Student: A proline in one of the target's loops sits right against the binder. The target is a MobA-like NTP transferase domain-containing protein from Colletotrichum, and its partner is an 80-residue minibinder.

Target sequence: MRPLLLAGGKSTRMGTPTHLLRMPDGTPLYQRQLQLLRAIFPEPQTIYIFLAPESETDDYLDGLLSAKSDETSENGDSPKEPGVKILRDEPPAEKPRYAAGPAAGLLSAYHYDPWANWVVVTCEYPLLPPDAIYHLMYKRDSVPVTCYQSMDGSCEPLLAIWAPAAMSRLAERVARGHPCPSEAAREFDALMLEPPTGSEWWLTDVNSMEELLTSVREMKLGSPELVAIQAPTEKA

Starting binder: MERTTLAELERQVRELAASLKRRGVTLREFKISLLDFLEENIERLAPEDRQDFKNYVAMNMRHAMKEDAQGKGYFSPDDN

This is the structural model for those sequences.
Amino acid sequence: MRPLLLAGGKSTRMGTPTHLLRMPDGTPLYQRQLQLLRAIFPEPQTIYIFLAPESETDDYLDGLLSAKSDETSENGDSPKEPGVKILRDEPPAEKPRYAAGPAAGLLSAYHYDPWANWVVVTCEYPLLPPDAIYHLMYKRDSVPVTCYQSMDGSCEPLLAIWAPAAMSRLAERVARGHPCPSEAAREFDALMLEPPTGSEWWLTDVNSMEELLTSVREMKLGSPELVAIQAPTEKA
Amino acid sequence: MERTTLAELERQVRELAASLKRRGVTLREFKISLLDFLEENIERLAPEDRQDFKNYVAMNMRHAMKEDAQGKGYFSPDDN
Repeated sequence: MRPLLLAGGKSTRMGTPTHLLRMPDGTPLYQRQLQLLRAIFPEPQTIYIFLAPESETDDYLDGLLSAKSDETSENGDSPKEPGVKILRDEPPAEKPRYAAGPAAGLLSAYHYDPWANWVVVTCEYPLLPPDAIYHLMYKRDSVPVTCYQSMDGSCEPLLAIWAPAAMSRLAERVARGHPCPSEAAREFDALMLEPPTGSEWWLTDVNSMEELLTSVREMKLGSPELVAIQAPTEKA
Repeated sequence: MERTTLAELERQVRELAASLKRRGVTLREFKISLLDFLEENIERLAPEDRQDFKNYVAMNMRHAMKEDAQGKGYFSPDDN
């Protein structure tokens, strides 16, 4: 299996792109997810990252990741850390009539190695532990797609394992103007997993941030006793 | 109201979060304290930075919830 991080995901309209949101320690999400995958796929395995092909932000990230991953490998004696391999290029098809859209990262991986099973992680799930990926890999069957189930009961196709046959069928759908990976996975009868009981927090995503802030605000208002949080007692 | 930068507020969030963990507050108190900090300061930012500040505060809350669920021991039990 080859690990793929989809970093060129949907960005927030008024803020920093999702893959650049910061964890509490300042680590950007894409780097946090690379650290997650490295914990699961140790050296010498290559970790792959998809970056948007026409993005100044991702041009900058490409420069950072490329300099880190390969300079010391040339004539160096130091054991090269198995690098992060950047995937950005869609195949130069004839003028594309239908953009790959949300499938671009999956198809970039497929075109790079059409025989691989791809373990796909997106930046939208910042709290994923290694156990979430181990669970996905352990439960994988000989089906086209194995994925986690979203809160609405549908497949999360960007937290999933995509078999070569599923990638081939996805490419055919994109060529016909149907680029949605979630619809493709449903058509392919994806095996959908749930987190173990008590581990639902694994699938907390960045799209629920406003809901979290609202729920905390409601919690504060529903606890009048806590409103009496008193500053220090009167002291001169 | 004094203007400030996103980087400065994020630094202050990190300091506040660390202080709350050292004090062993409840997870509920942690989240409420971060919300109060957000609401107290958000208008000091340029409008284009406000969503990033919200995202950072929410990320700190989520990370604390994960740490508590993992049994890291930073937070006192909630009385609720």

How do they meet?

Tutor: Every structure and change in binding here is a computed prediction, not an observation. That proline is target P24, and binder helix 3 runs past it toward target L127 and W201. Binder helices 2 and 3 also cover a target helix bearing M209, L212, L213 and V216, bordered by the charged E210, R217 and K220. Each design makes one substitution in the parent, meaning the best design so far.

Student: Is N60Y enhancing, neutral or detrimental for affinity?

Tutor: Strongly detrimental, by prediction. Binder N60 on helix 3 rests against target P24, and so does the tyrosine. The ring may be too bulky there, but the contacts don't explain the loss.

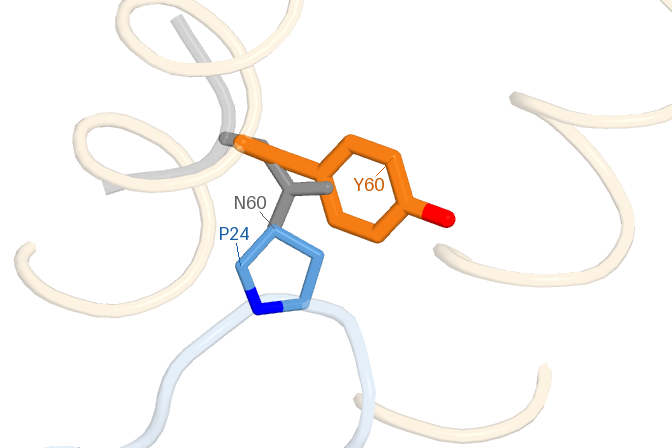
Binder N60Y beside target P24, with the old side chain gray, the new one orange and target residues blue. Here and below, any dashes link polar atoms that lie close in one sampled model; only those that persist from model to model count as bonds in the text.

Student: How would you summarise the binding consequence of K54R?

Tutor: Greatly reduced predicted binding. Binder K54 on helix 3 lies against target L213. With arginine, the binder cannot be placed reliably, so its new contacts are unknown. Keeping the positive charge is apparently not enough.

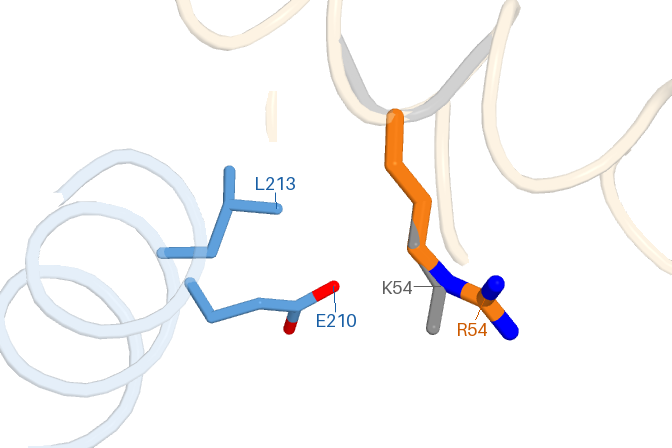
K54R overlaid on the parent's pose, with target E210 and L213.

Student: Should H63F be avoided?

Tutor: No, it boosts predicted binding and becomes the parent. On helix 3, histidine touches only target P24, whereas phenylalanine also reaches M23 and L127. A larger, nonpolar ring probably suits this hydrophobic patch between loops. Binder K66 also gains a hydrogen bond to the backbone of target L127.

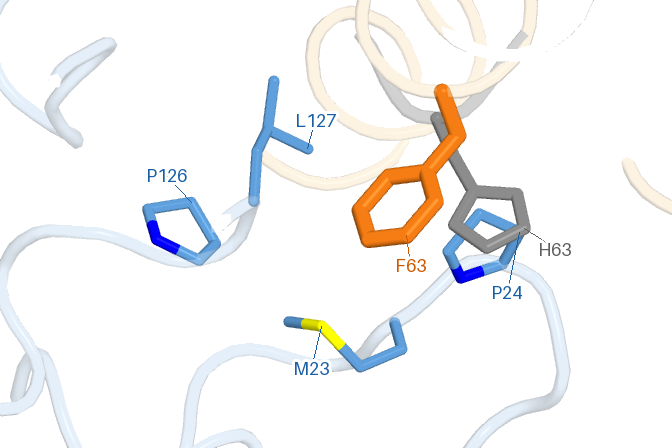
H63F among target M23, P24, P126 and L127.

Student: How would you classify R14L?

Tutor: Detrimental to modelled affinity. Arginine and leucine at this helix 1 position both just graze target P24. Binder K66 loses its backbone hydrogen bond to target L127, but the local contacts offer no clear cause.

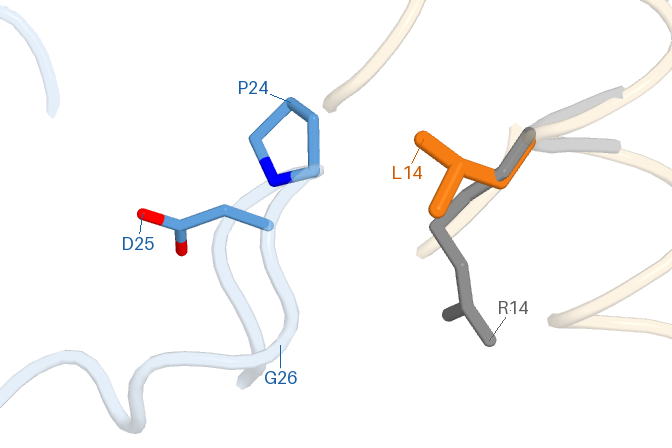
R14L near target P24, D25 and G26.

Student: What does S76P mean for binding?

Tutor: Essentially unaltered binding is expected. Neither serine nor proline in this binder loop keeps a lasting contact with the target, so stiffening the backbone here seems to matter little.

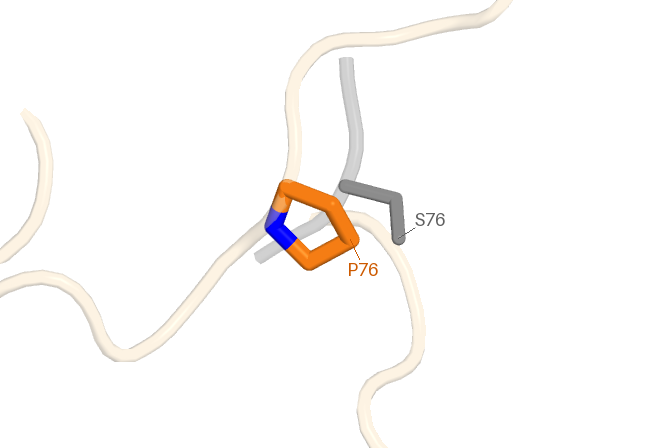
S76P, with no target residue close enough to draw.

Student: Is L6F one to avoid?

Tutor: Not necessarily; it's predicted to be neutral. Like leucine, the ring on helix 1 only brushes target R22. Binder R14 gains contact with target D25, while binder M59 and M65 lose their packing against target P24 and L212, respectively. Neutral substitutions are not carried forward.

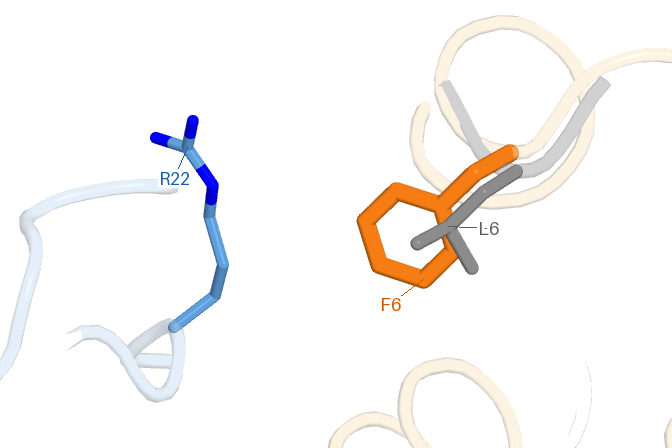
L6F beside target R22.

Student: Does D36T enhance affinity, leave it alone or harm it?

Tutor: It harms predicted affinity severely. Binder D36 on helix 2 forms a salt bridge with target K220, which uncharged threonine cannot replace. Threonine's branching near the backbone also suits helices poorly. Either could matter, but the variant has no dependable bound arrangement to inspect.

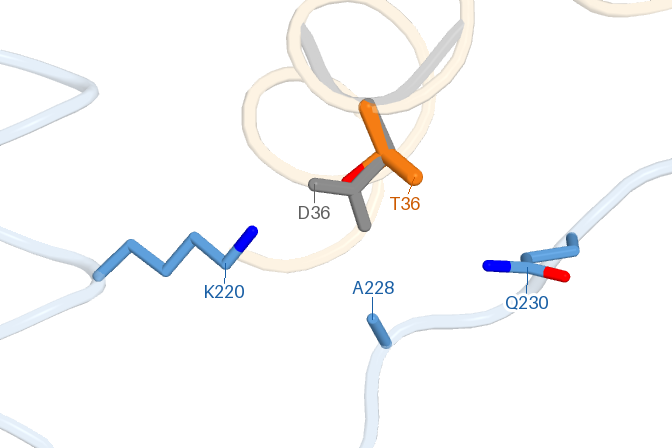
D36T overlaid on the parent's pose, with target K220, A228 and Q230.

Student: Can you sum up L6N?

Tutor: Computed binding is about the same. Leucine's faint touch on target R22 disappears with the polar asparagine, which suggests that it contributes little.

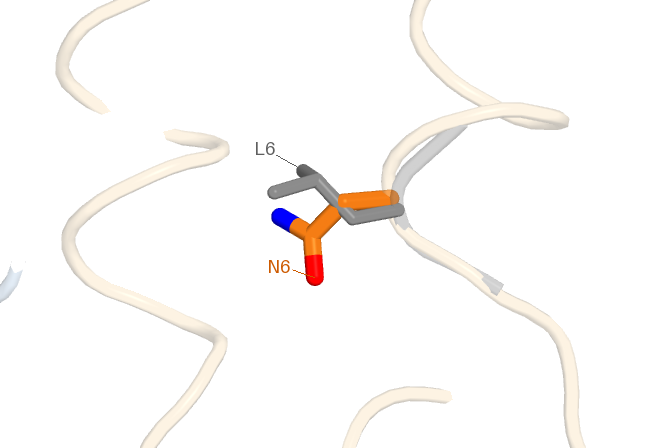
L6N, with the parent overlaid on the new pose and no target residue close enough to draw.

Student: Should a designer stay away from E29M?

Tutor: Not necessarily; the prediction is neutral. Glutamate on helix 2 hardly reaches target L226, while methionine lies against L226, V227, A228 and I229. Binder D36 also picks up target A228, and binder Q70 picks up target W201. Extra contact at the site's margins need not improve a design.

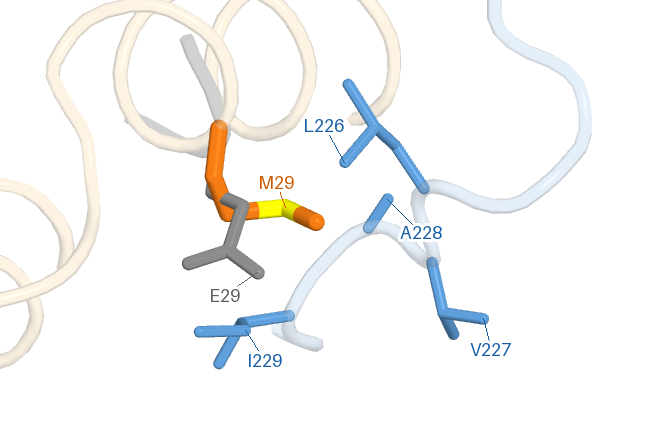
E29M with target L226, V227, A228 and I229.

Student: Which class does L6W fall into?

Tutor: Neutral, as modelled. Leucine skims target R22, and tryptophan finds no stable contact, though binder R14 again engages target D25. Position 6 seems indifferent to both size and polarity.

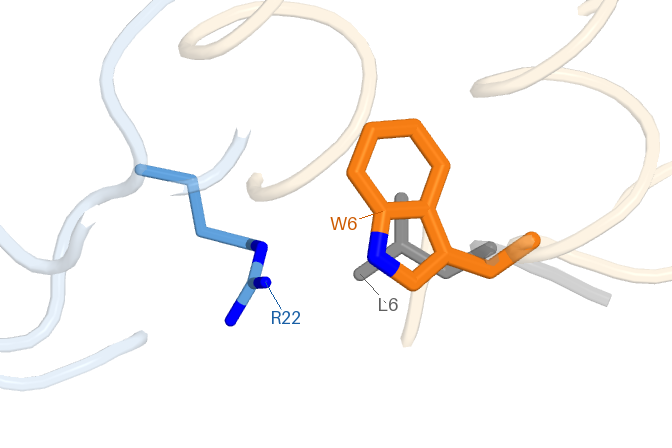
L6W near target R22.

Student: What is the consequence of L35W?

Tutor: Little change in predicted binding. Leucine on helix 2 covers target V216 and R217, and tryptophan adds L213. Meanwhile, binder E39 switches its salt bridge from target R217 to K220. The surface appears to accommodate the bigger side chain without rewarding it.

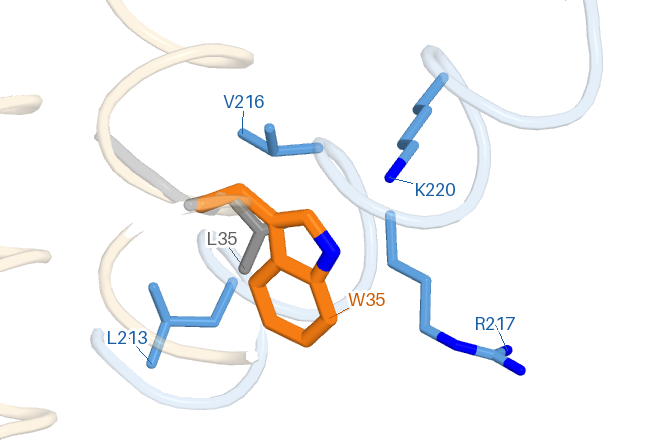
L35W with target L213, V216, R217 and K220.

Student: Should M61A be avoided?

Tutor: Yes, predicted binding drops. Binder M61 reaches from helix 3 to target L212, L213 and V216, while alanine scarcely meets L212. Shortening the side chain probably leaves that hydrophobic face poorly covered.

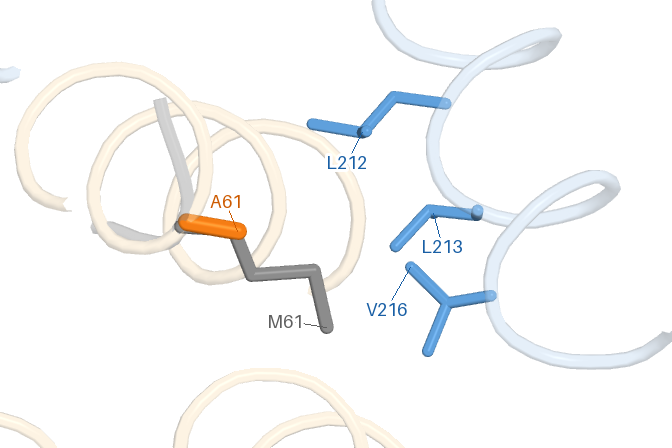
M61A facing target L212, L213 and V216.

Student: Is Q70F enhancing, neutral or detrimental?

Tutor: Neutral for computed affinity. Glutamine on helix 3 makes only glancing contact with target W201, and phenylalanine settles against it. However, binder K66 loses both its packing and its hydrogen bond with target L127, so gain and loss may cancel.

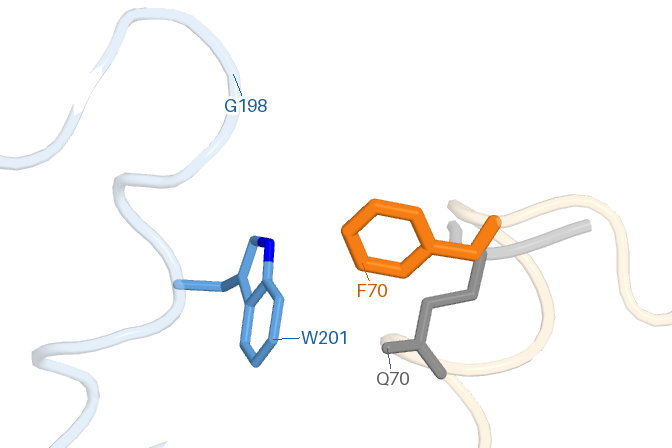
Q70F near target G198 and W201.

Student: How would you summarise K54H?

Tutor: Reduced binding is predicted. In the current parent, binder K54 both rests on target L213 and forms a salt bridge with E210. Histidine, shorter and mostly uncharged, keeps only the packing, and binder K66 loses its hydrogen bond, although binder N55 gains target M209. Since arginine also fares badly, lysine's shape may matter along with its charge.

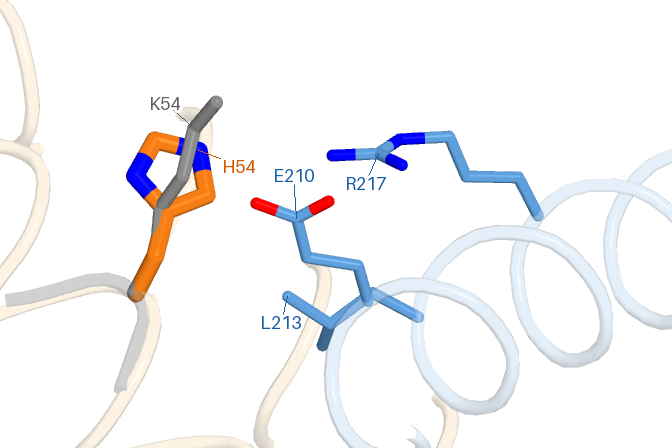
K54H with target E210, L213 and R217.

Student: Is there reason to avoid F63Y?

Tutor: Not necessarily; it's expected to be neutral. Tyrosine retains the ring's contacts with target M23, P24 and L127, and adds hydrogen bonds to target R32 and the P126 backbone. These may only repay the cost of taking its hydroxyl out of water and the loss of binder K66's hydrogen bond. The parent keeps phenylalanine.

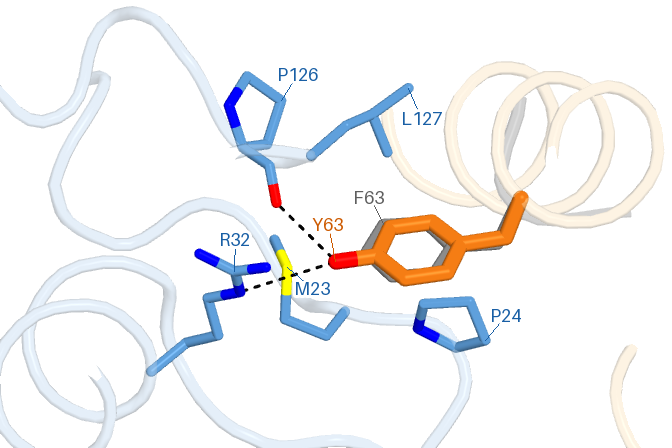
F63Y among target M23, P24, R32, P126 and L127.

Student: How does S33R classify?

Tutor: Neutral, by prediction. Serine on helix 2 is just within reach of target Q230, and arginine finds no consistent partner despite its length. Binder Q70 gains contact with target W201, to no evident benefit.

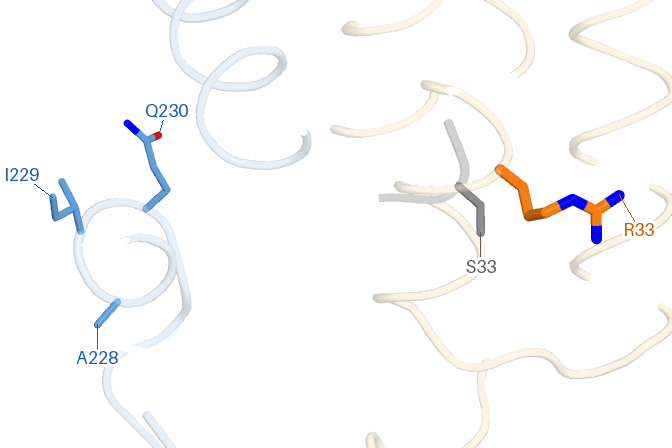
S33R near target A228, I229 and Q230.

Student: What does F63R do to binding?

Tutor: It sharply reduces modelled binding. Arginine keeps target P24 but gives up M23 and L127. Binder K66 loses its hydrogen bond too, while binder R62 gains target M209. A flexible, charged side chain probably cannot fill this patch as phenylalanine or tyrosine does.

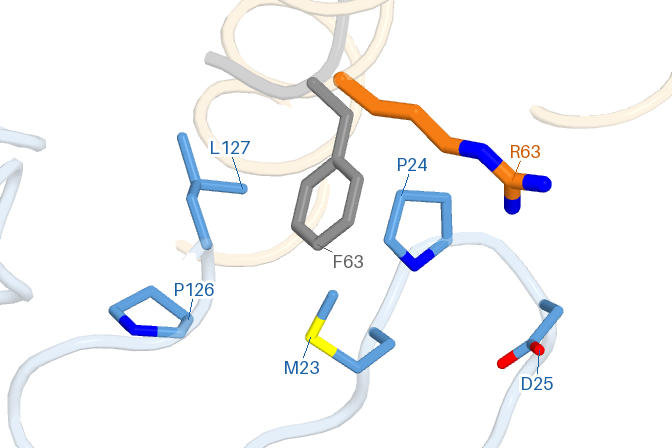
F63R with target M23, P24, D25, P126 and L127.

Student: Should R62L be avoided?

Tutor: No, it boosts predicted binding and is carried forward. Arginine on helix 3 contacts target T204 and L212 and hydrogen-bonds to S208. Leucine gives up those bonds, keeps the packing and adds target L127 and M209, so a compact nonpolar side chain seems the better match. Other contacts shift as well: binder E39 adds a salt bridge to target K220, and binder M59 trades target P24 for L21.

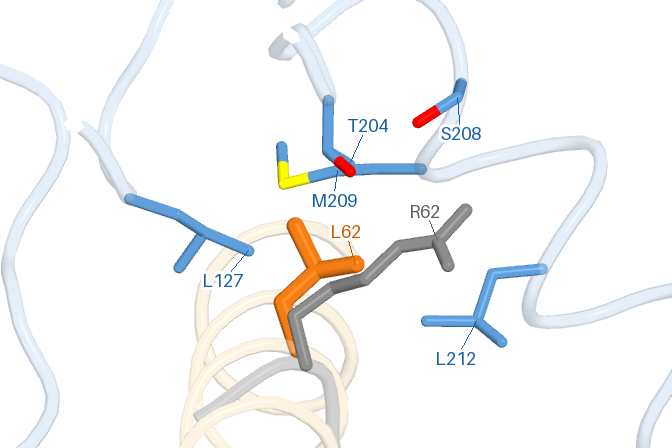
R62L among target L127, T204, S208, M209 and L212.

Student: Which design is best overall?

Tutor: H63F+R62L, which is predicted to bind far better than the start and has a confidently modelled interface.

Its sequence is: MERTTLAELERQVRELAASLKRRGVTLREFKISLLDFLEENIERLAPEDRQDFKNYVAMNMLFAMKEDAQGKGYFSPDDN

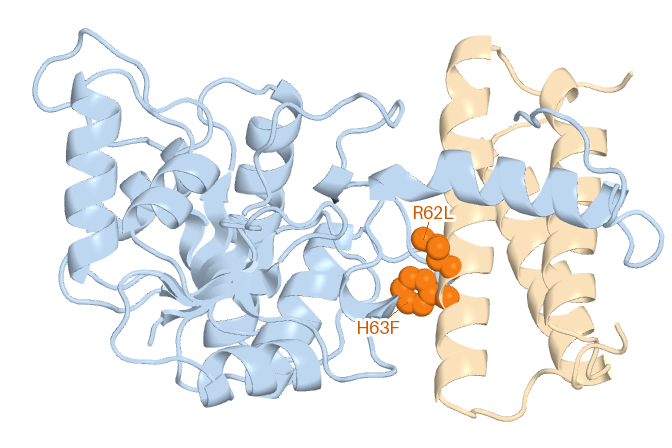
The whole complex, with the target pale blue, the binder pale orange and the H63F+R62L side chains as orange spheres.

Student: So what does this target want from a binder?

Tutor: The predictions favor a hydrophobic face on binder helix 3 that spans the target's loops and helix. That means phenylalanine or tyrosine at 63 against target M23, P24 and L127, leucine at 62 between target L127, M209 and L212, and a long nonpolar side chain such as methionine at 61 over target L212, L213 and V216. Around that core, they favor keeping binder K54 opposite target E210 and binder D36 opposite target K220.

They disfavor arginine at 63, alanine at 61, threonine at 36, and arginine or histidine at 54, along with N60Y and R14L for less clear reasons. The substitutions tried at binder positions 6, 29, 33, 35, 70 and 76 bring no predicted gain, even when they add contact.